Target, the PerC family transcriptional regulator from Escherichia coli: MIEDSKAFELEARGFYRRAAARWADVIMLVNSDEEREQAVKRRSACIRKVKGVTINRKTGKLQKFTGSHQSCTF

Starting antibody Fv, numbered sequentially along each chain: VH: EVKLVESGGGLVKPGGSLKLSCAASGFDLEYGYMSWIRQTPEKRLEWVATIRGDEDSIYYPDSVKGRFTISKDNARNTLYLQMSSLRSGDTALYYCTRINPFNPQRTVWGQGTTVTVSS VL: DVLMTQTPLSLPVSLGDQASISCRSSQSLLDDFGDNLLEWYLQKPGQSPKLLIYKASNRYSGVPDRFSGSGSGTDFTLKISRVEAEDLGVYYCFQTLQETFTFGSGTKLEIK

The predicted pose of the binder on its target:
């Protein structure tokens, strides 16, 4: 069970770069492998949203998805 | 359940040495922060060592640097504090702790083991 | 290292009084995520320290609402609105921004 409310708050506000950074720290701080796997998955999802990488189905090549730029500051 | 059990405290003469142990259960020492924190007879809480489980990052205050060594054995899930050149000022109840800076409600303290440095 | 300065060192009160304890750090405790990594602990005789307040102002579960924490950056305050007998003991501030996790010197709350 993941209990880091700040990481979820950052995700909910669309601050994916900062959320990914927070999840990286959470990975080191949780007690169980189950929680750690959940945090790793959350971090990976945040990173994908920041970078916006997808596959062009017509060319088969990687394209950057630039629909959202998440430069987050508090 | 996360649990920390300290052992190895006792009476020792000034200049002596002692090795404390902390048996951990419910998590792997490869992750997070483990620290030794002591409480003096004057009721001061003093941090004495930290080790980060994912790196070889180790920290000490000047008051114990060079005399104390924190270490761990991941296979036995046990944290250690090797103390040498002990002084009367090192007399304290020594706590093993697992500190979670982001979720302090997850921080765990052991019950402590007493070290008395006396002639 | 982050130096933590608590005042007062001793705080004599009568039951029912308001109490206020100050903690000052030598550098900001505000982390990159907008949280102040400052905790308050109470230690009663014969017990291990118990968490009261985390992230400067959040009460830990089961802590009465007469306890409140405030402050940001380098200046922090713990207030007890109406001191009760079970509140007596030594209060510590504690920083976890740096891995050199350091405590204030403690404030003994005692009856006049």
């Amino acid at each position: 069970m993941i209990e880091d409310s700040k990481a979820f708050e950052l995700e909910a506000r669309g601050f994916y770069r900062r959320a990914a950074a927070r999840w990286a720290d959470v990975i080191m701080l949780v007690n169980s492998d189950e929680e750690r796997e959940q945090a790793v998955k959350r971090r990976s999802a945040c990173i994908r949203k920041v970078k916006g990488v997808t596959i062009n189905r017509k060319t088969g090549k990687l394209q950057k998805f630039t629909g959202s730029h998440q430069s987050c500051t508090f | 359940e996360v649990k920390l059990v300290e052992s190895g405290g006792g009476l020792v003469k000034p200049g002596g040495s002692l090795k404390l142990s902390c048996a951990a259960s419910g998590f792997d020492l490869e992750y997070g922060y483990m620290s030794w924190i002591r409480q003096t007879p004057e009721k001061r809480l003093e941090w004495v060592a930290t080790i980060r489980g994912d790196e070889d990052s180790i920290y000490y205050p000047d008051s114990v640097k060079g005399r104390f060594t924190i270490s761990k054995d991941n296979a036995r899930n046990t944290l250690y504090l090797q103390m040498s050149s002990l002084r009367s000022g090192d007399t304290a109840l020594y706590y093993c702790t697992r500190i979670n800076p982001f979720n302090p409600q997850r921080t765990v303290w052991g019950q402590g083991t007493t070290v008395t440095v006396s002639s | 290292d982050v130096l933590m300065t608590q005042t007062p060192l001793s705080l004599p009160v009568s039951l029912g009084d308001q109490a206020s304890i100050s903690c000052r750090s030598s550098q900001s405790l505000l982390d990159d995520f907008g949280d102040n990594l400052l905790e308050w602990y109470l230690q009663k005789p014969g017990q291990s320290p118990k968490l009261l307040i985390y992230k400067a102002s959040n009460r830990y579960s089961g802590v009465p609402d007469r306890f409140s924490g405030s402050g940001s950056g380098t200046d922090f305050t713990l207030k007890i609105s109406r001191v009760e007998a079970e509140d007596l003991g030594v209060y510590y501030c504690f920083q976890t921004l740096q891995e050199t996790f350091t405590f204030g010197s403690g404030t003994k709350l005692e009856i006049k």

Every structure and binding outcome here is a computed prediction, and nothing has been measured.

## Mutant 1: CDR-L1

Light-chain D32H/D35L is predicted to be unfavorable for binding. In the starting design, light-chain D32 makes a backbone hydrogen bond to target R18, and light-chain D35 forms a salt bridge with target K6. The mutant has no reliable docked structure. Removing two negative charges beside a basic patch is a plausible cause, and the starting design remains the incumbent.

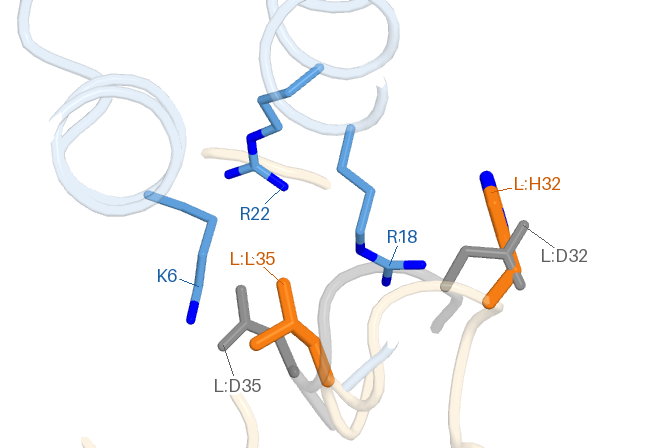
Light-chain D32H/D35L overlaid on the incumbent's pose, with old side chains gray, new ones orange, and target K6, R18 and R22 blue. Here and below, any dashes link polar atoms that lie close in one sampled model; the text goes by what most predictions agree on, which may be fewer bonds.

## Mutant 2: CDR-H1, H3 and L1

Against the target, heavy-chain Y31F/R106Q with light-chain D35N makes for a worse predicted binder. Heavy-chain Y31 rests against target R36, heavy-chain R106 pairs with target E3 and E35, and light-chain D35 pairs with target K6. The mutant cannot be placed confidently. Neutralizing both charged residues may cost more than losing the tyrosine hydroxyl, but the effects aren't separated.

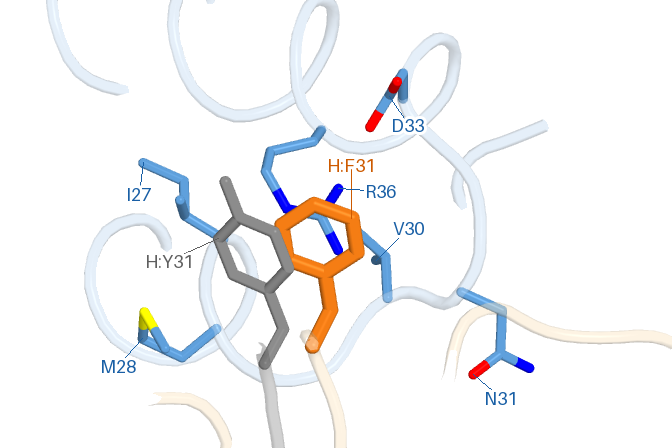
Heavy-chain Y31F overlaid on the incumbent's pose, near target M28, N31 and R36.

## Mutant 3: CDR-H2

The heavy-chain G53P variant is predicted to engage the target less strongly than the incumbent does. The glycine has no consistent target contact and the mutant's placement is uncertain, so contacts don't explain this one. Proline may restrict a backbone conformation the loop needs.

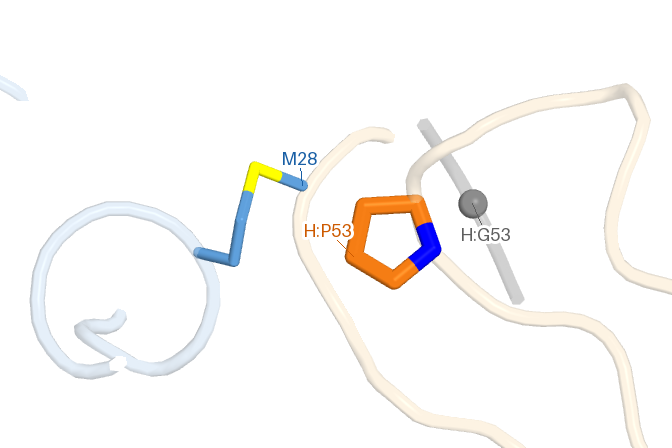
Heavy-chain G53P overlaid on the incumbent's pose, beside target M28.

## Mutant 4: CDR-H2 and H3

Against the incumbent, heavy-chain D54Y/F102I/R106H likely wins on predicted binding. Where heavy-chain D54 touches only target M28, the tyrosine spreads across A24, I27, M28 and R43. Heavy-chain I102 keeps the phenylalanine's contacts with target R22, D25 and L29 and adds V26. Heavy-chain H106 gives up the salt bridges to target E3 and E35.

The pose also shifts. Heavy-chain R52 gains a salt bridge with target D25, heavy-chain E55 meets target A24, and heavy-chain R98 hydrogen-bonds to the target M28 backbone, while heavy-chain F27, G32 and P101 lose contacts. Broader nonpolar packing may drive the gain, though no single mutation can take credit yet. All three carry forward.

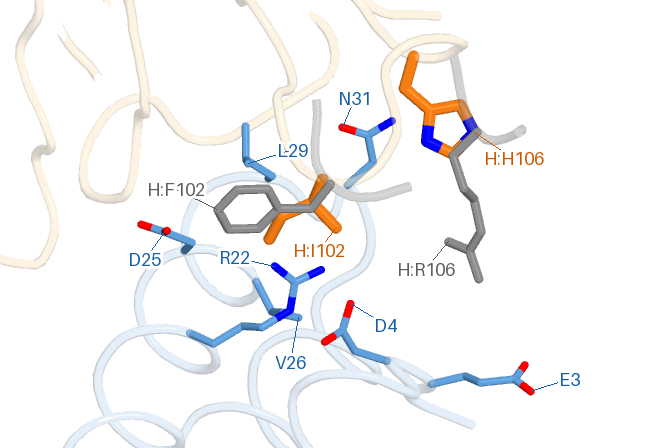
Heavy-chain F102I/R106H with target E3, R22, D25, V26 and L29.

## Mutant 5: CDR-H3

There is reason to expect that heavy-chain I102Y makes binding to the target much weaker. The isoleucine lies against target R22, D25, V26 and L29, and the tyrosine mutant yields no dependable complex. Phenylalanine fits here in the starting design, so I suspect the hydroxyl, which adds length and polarity beside target V26 and L29.

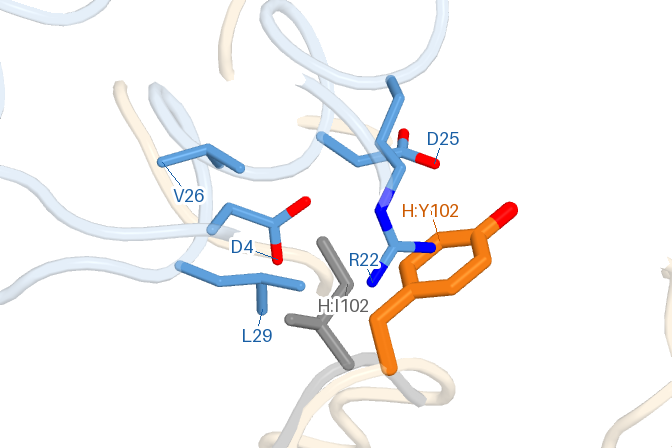
Heavy-chain I102Y overlaid on the incumbent's pose, among target R22, D25, V26 and L29.

## Mutant 6: CDR-H1, H3 and L1

Heavy-chain Y33A/H106L with light-chain D32E is predicted to be strongly unfavorable for binding. Heavy-chain Y33 covers target M28 and L29, heavy-chain H106 has no stable partner, and light-chain D32 now forms a salt bridge with target R18. No clear binding mode emerges for the mutant. Stripping an aromatic ring off two hydrophobic residues looks like the costliest change, but it isn't tested alone.

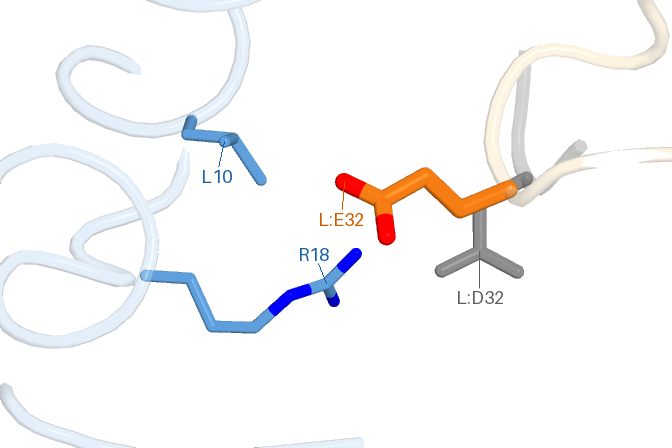
Light-chain D32E overlaid on the incumbent's pose, near target L10 and R18.

## Mutant 7: CDR-H2

Against the target, heavy-chain R52N makes for a far worse predicted binder. The arginine forms a salt bridge with target D25 and leans on M28, while the mutant has no convincing pose. Asparagine is shorter and neutral, so it probably does neither job. As a single mutation, this is direct evidence that the position matters to the prediction.

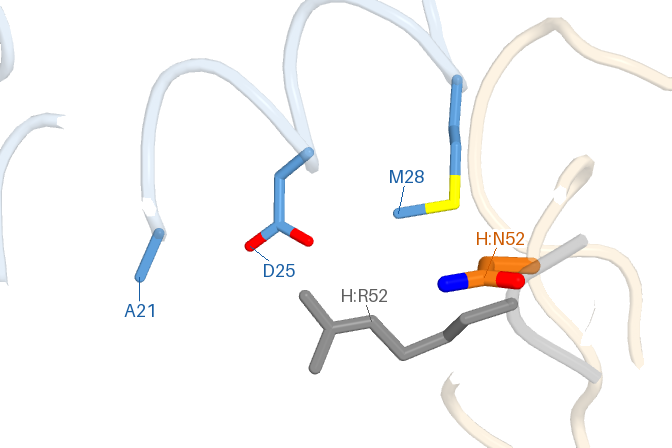
Heavy-chain R52N overlaid on the incumbent's pose, with target A21, D25 and M28.

## Mutant 8: CDR-H3 and L1

The variant with heavy-chain H106R and light-chain D32E is predicted to engage the target more strongly than the incumbent does. The restored arginine forms a salt bridge with target E35, where histidine has no lasting contact. Light-chain E32 keeps the aspartate's bridge to target R18 and adds R13, plausibly because it reaches one methylene farther.

Either new charge pair could explain the gain, and both mutations carry forward. This also suggests that light-chain D32E is not what sinks mutant 6.

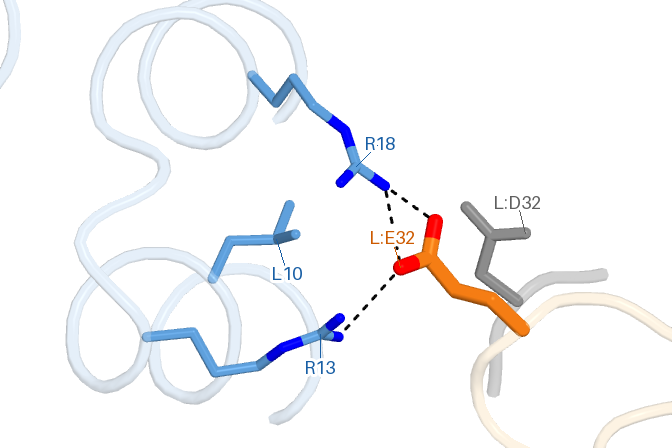
Light-chain D32E with target L10, R13 and R18.

## Mutant 9: CDR-H1 and L1

Against the incumbent, heavy-chain Y31K with light-chain F33M likely loses on predicted binding, by a wide margin. Heavy-chain Y31 sits against target R36, and light-chain F33 against target K6, E9 and L10. The new contacts are uncertain, but lysine would bring a positive charge toward that arginine, and methionine would swap a flat ring for a flexible chain.

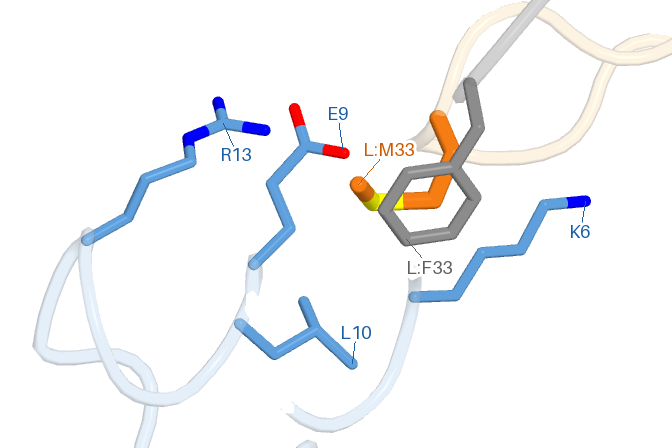
Light-chain F33M with target K6, E9, L10 and R13.

## Mutant 10: CDR-H1, H2 and L1

There is reason to expect that heavy-chain G32L/Y54G with light-chain L37N makes binding much weaker. Heavy-chain G32 only grazes target M28, as light-chain L37 does target K6, whereas heavy-chain Y54 covers target A24, I27, M28 and R43. The mutant doesn't dock reliably. Losing the ring probably hurts, and leucine may crowd the space at heavy-chain 32.

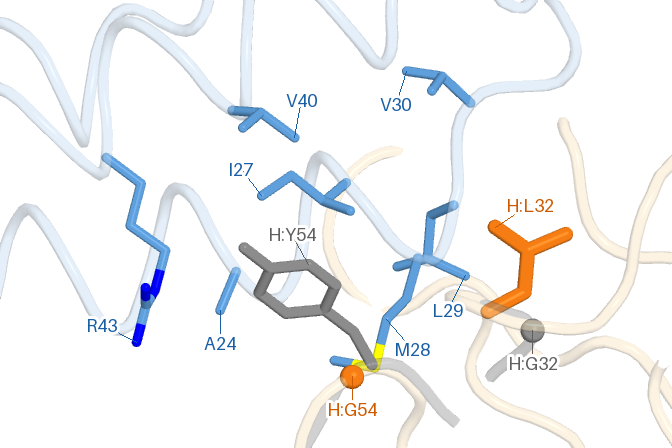
Heavy-chain G32L/Y54G overlaid on the incumbent's pose, near target A24, I27, M28 and R43.

## Mutant 11: CDR-H1 and H3

Heavy-chain G26H/I102K is predicted to be highly unfavorable for binding. The glycine makes only glancing contact with target N31, while the isoleucine nestles against target R22, D25, V26 and L29. There is no trustworthy mutant pose. Burying a charge beside valine and leucine could be expensive even with an aspartate nearby, although the histidine may contribute too.

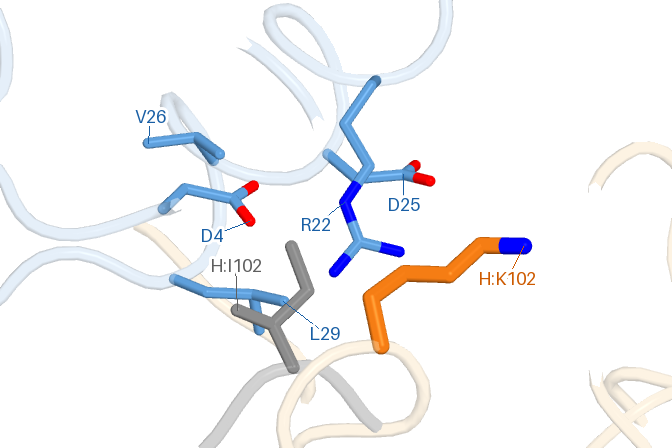
Heavy-chain I102K with target R22, D25, V26 and L29.

## Mutant 12: CDR-H2

Against the target, heavy-chain Y54D/D56G makes for a worse predicted binder. Heavy-chain 54 retreats from target A24, I27 and R43 to touch only M28, and heavy-chain 56 has no regular contact either way. Heavy-chain R52 loses its bridge to target D25, and heavy-chain R98 loses its bond to the target M28 backbone and its packing against L29.

Several starting contacts return, at heavy-chain G32 and P101 and light-chain F33. This partial undoing of mutant 4 suggests that the tyrosine helps hold the shifted pose, though D56G could also alter the loop.

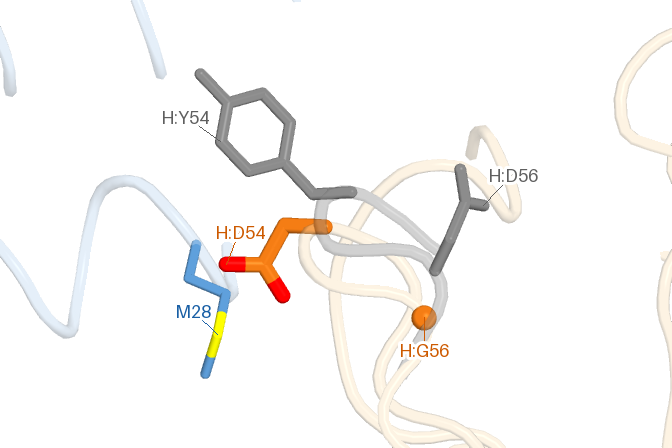
Heavy-chain Y54D/D56G beside target M28, with the incumbent overlaid on the mutant's pose.

## Mutant 13: CDR-H1, H2 and H3

The heavy-chain D28N/Y54F/I102K variant is predicted to engage the target far less strongly than the incumbent does. Heavy-chain D28 just brushes target R36, while the tyrosine and isoleucine pack along the helix carrying target V26 to L29. The mutant's geometry is unresolved. The first two mutations are conservative, so suspicion falls on I102K, shared with mutant 11 but never isolated.

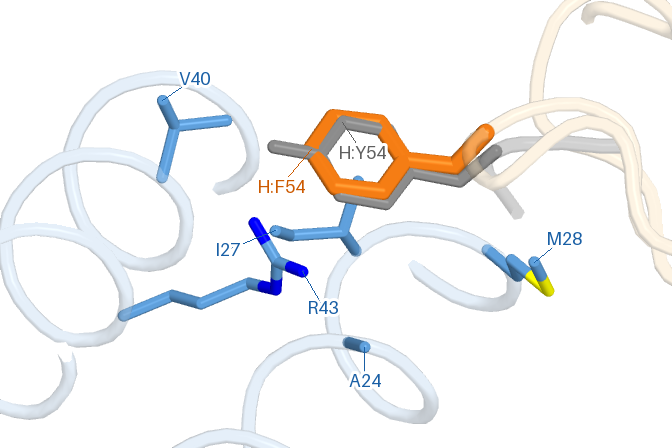
Heavy-chain Y54F with target A24, I27, M28, V40 and R43.

## Mutant 14: CDR-H1, H2 and L1

Against the incumbent, heavy-chain F27Q/Y54V with light-chain F33D likely loses heavily on predicted binding. Heavy-chain F27 scarcely reaches target N31, but heavy-chain Y54 covers the patch around target I27 and M28, and light-chain F33 lies across target K6, E9 and L10. No credible complex is found. Valine would cover less surface, and aspartate would put a negative charge near target E9.

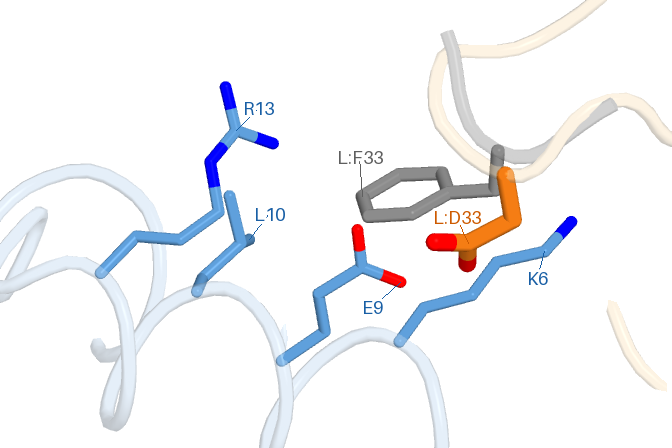
Light-chain F33D overlaid on the incumbent's pose, with target K6, E9, L10 and R13.

## Mutant 15: CDR-H2

There is reason to expect that heavy-chain R52Y/G53L makes binding far weaker. The arginine pairs with target D25 and contacts M28, which the glycine only skims. The mutant has no well-defined placement. Tyrosine cannot supply the salt bridge, echoing mutant 7, and replacing the glycine may strain the loop, as suspected in mutant 3.

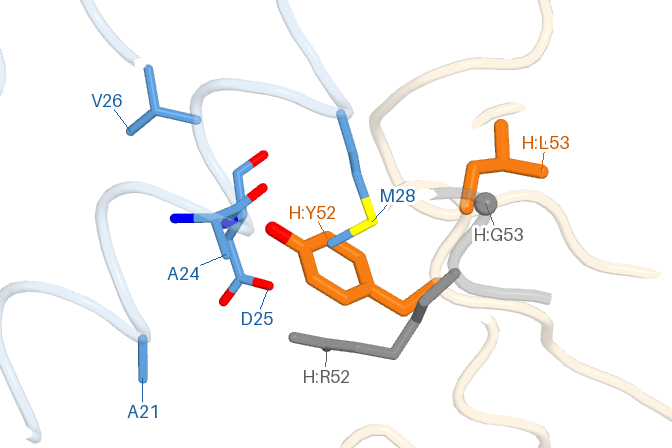
Heavy-chain R52Y/G53L overlaid on the incumbent's pose, near target A24, D25 and M28.

## Mutant 16: CDR-H1, H3 and L1

Heavy-chain D28Y/I102M with light-chain D31N is predicted to be very unfavorable for binding. Heavy-chain D28 hardly contacts target R36, heavy-chain I102 occupies the site around target V26 and L29, and light-chain D31 forms a salt bridge with target K6. Without a dependable mutant structure, the cause stays open. The lost charge is one candidate, and methionine's flexibility is another.

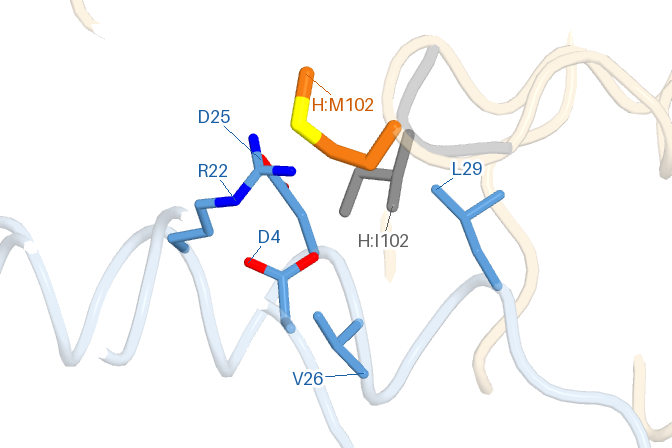
Heavy-chain I102M overlaid on the incumbent's pose, among target R22, D25, V26 and L29.

## Mutant 17: CDR-H3

Against the target, heavy-chain I102F makes for a better predicted binder. Phenylalanine touches the same target residues as isoleucine: R22, D25, V26 and L29. The new contacts appear elsewhere, with heavy-chain P101 against target L29, heavy-chain R98 hydrogen-bonded to that residue's backbone, and heavy-chain V2 against target N31.

The ring may fill the site more fully and seat the loop better. This reversion carries forward, and it suggests that mutant 4 improves despite F102I.

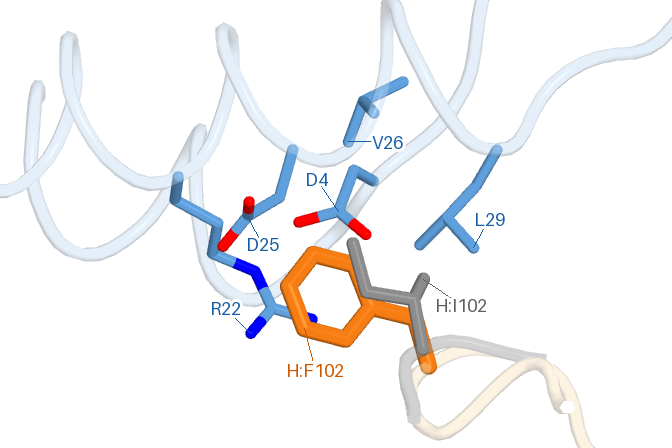
Heavy-chain I102F with target R22, D25, V26 and L29.

## Mutant 18: CDR-H1 and L1

The variant with heavy-chain Y33I and light-chain D31N/F33L is predicted to engage the target much less strongly than the incumbent does. Heavy-chain Y33 covers target M28 and L29 and shares a backbone hydrogen bond with M28. Light-chain D31 pairs with target K6, and light-chain F33 rests on target K6, E9 and L10. The mutant can't be positioned with confidence. Aliphatic side chains may be poor substitutes for these rings, though D31N, also in mutant 16, could be responsible.

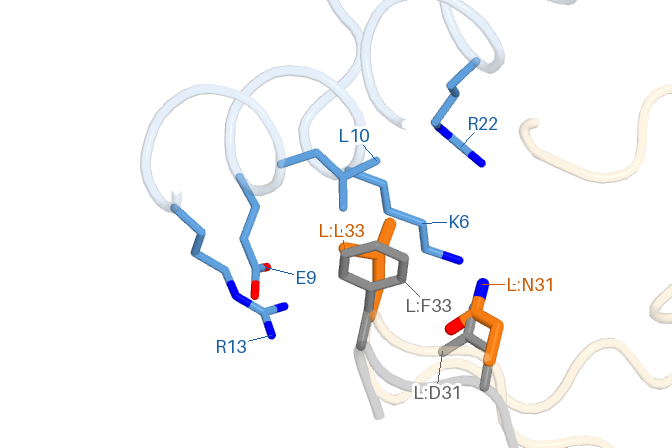
Light-chain D31N/F33L overlaid on the incumbent's pose, with target K6, E9 and L10.

## What the predictions favor

The best design overall is mutant 17: VH: EVKLVESGGGLVKPGGSLKLSCAASGFDLEYGYMSWIRQTPEKRLEWVATIRGYEDSIYYPDSVKGRFTISKDNARNTLYLQMSSLRSGDTALYYCTRINPFNPQRTVWGQGTTVTVSS VL: DVLMTQTPLSLPVSLGDQASISCRSSQSLLDEFGDNLLEWYLQKPGQSPKLLIYKASNRYSGVPDRFSGSGSGTDFTLKISRVEAEDLGVYYCFQTLQETFTFGSGTKLEIK

After the two reversions, it differs from the start only by heavy-chain D54Y and light-chain D32E. It is predicted to bind far better than the starting design, with moderate confidence in the modelled interface.

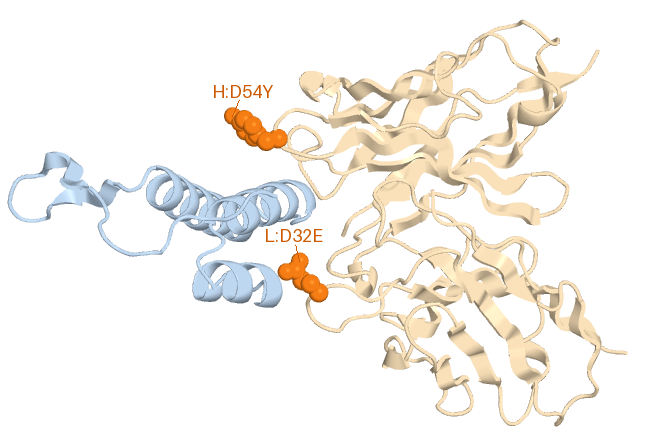
The final complex, with the target pale blue, the binder pale orange, and side chains that differ from the start as orange spheres.

The predictions favor aromatic cover for the target's hydrophobic V26, M28 and L29, supplied by heavy-chain Y31, Y33 and F102. At heavy-chain 102, single mutations put phenylalanine above isoleucine and tyrosine far below isoleucine. Designs with tyrosine at heavy-chain 54 are also favored, although it is never tested alone and its earlier packing is not among the final model's clear contacts.

Around that core, the predictions favor complementary charge. Heavy-chain R52 and R106 pair with target D25 and E35, while heavy-chain R98 hydrogen-bonds to the target backbone from M28 to V30 and to N31. Light-chain D31 and D35 meet target K6, and the longer light-chain E32 reaches target R13 and R18, beside light-chain F33 lying on target K6, E9 and L10.

The changes to avoid are shrinking the aromatics, neutralizing heavy-chain R52 or the CDR-L1 acids, adding polar groups at heavy-chain 102, and replacing heavy-chain G53. The evidence is firmest at heavy-chain 52, 53 and 102, since the rest comes from combined mutations.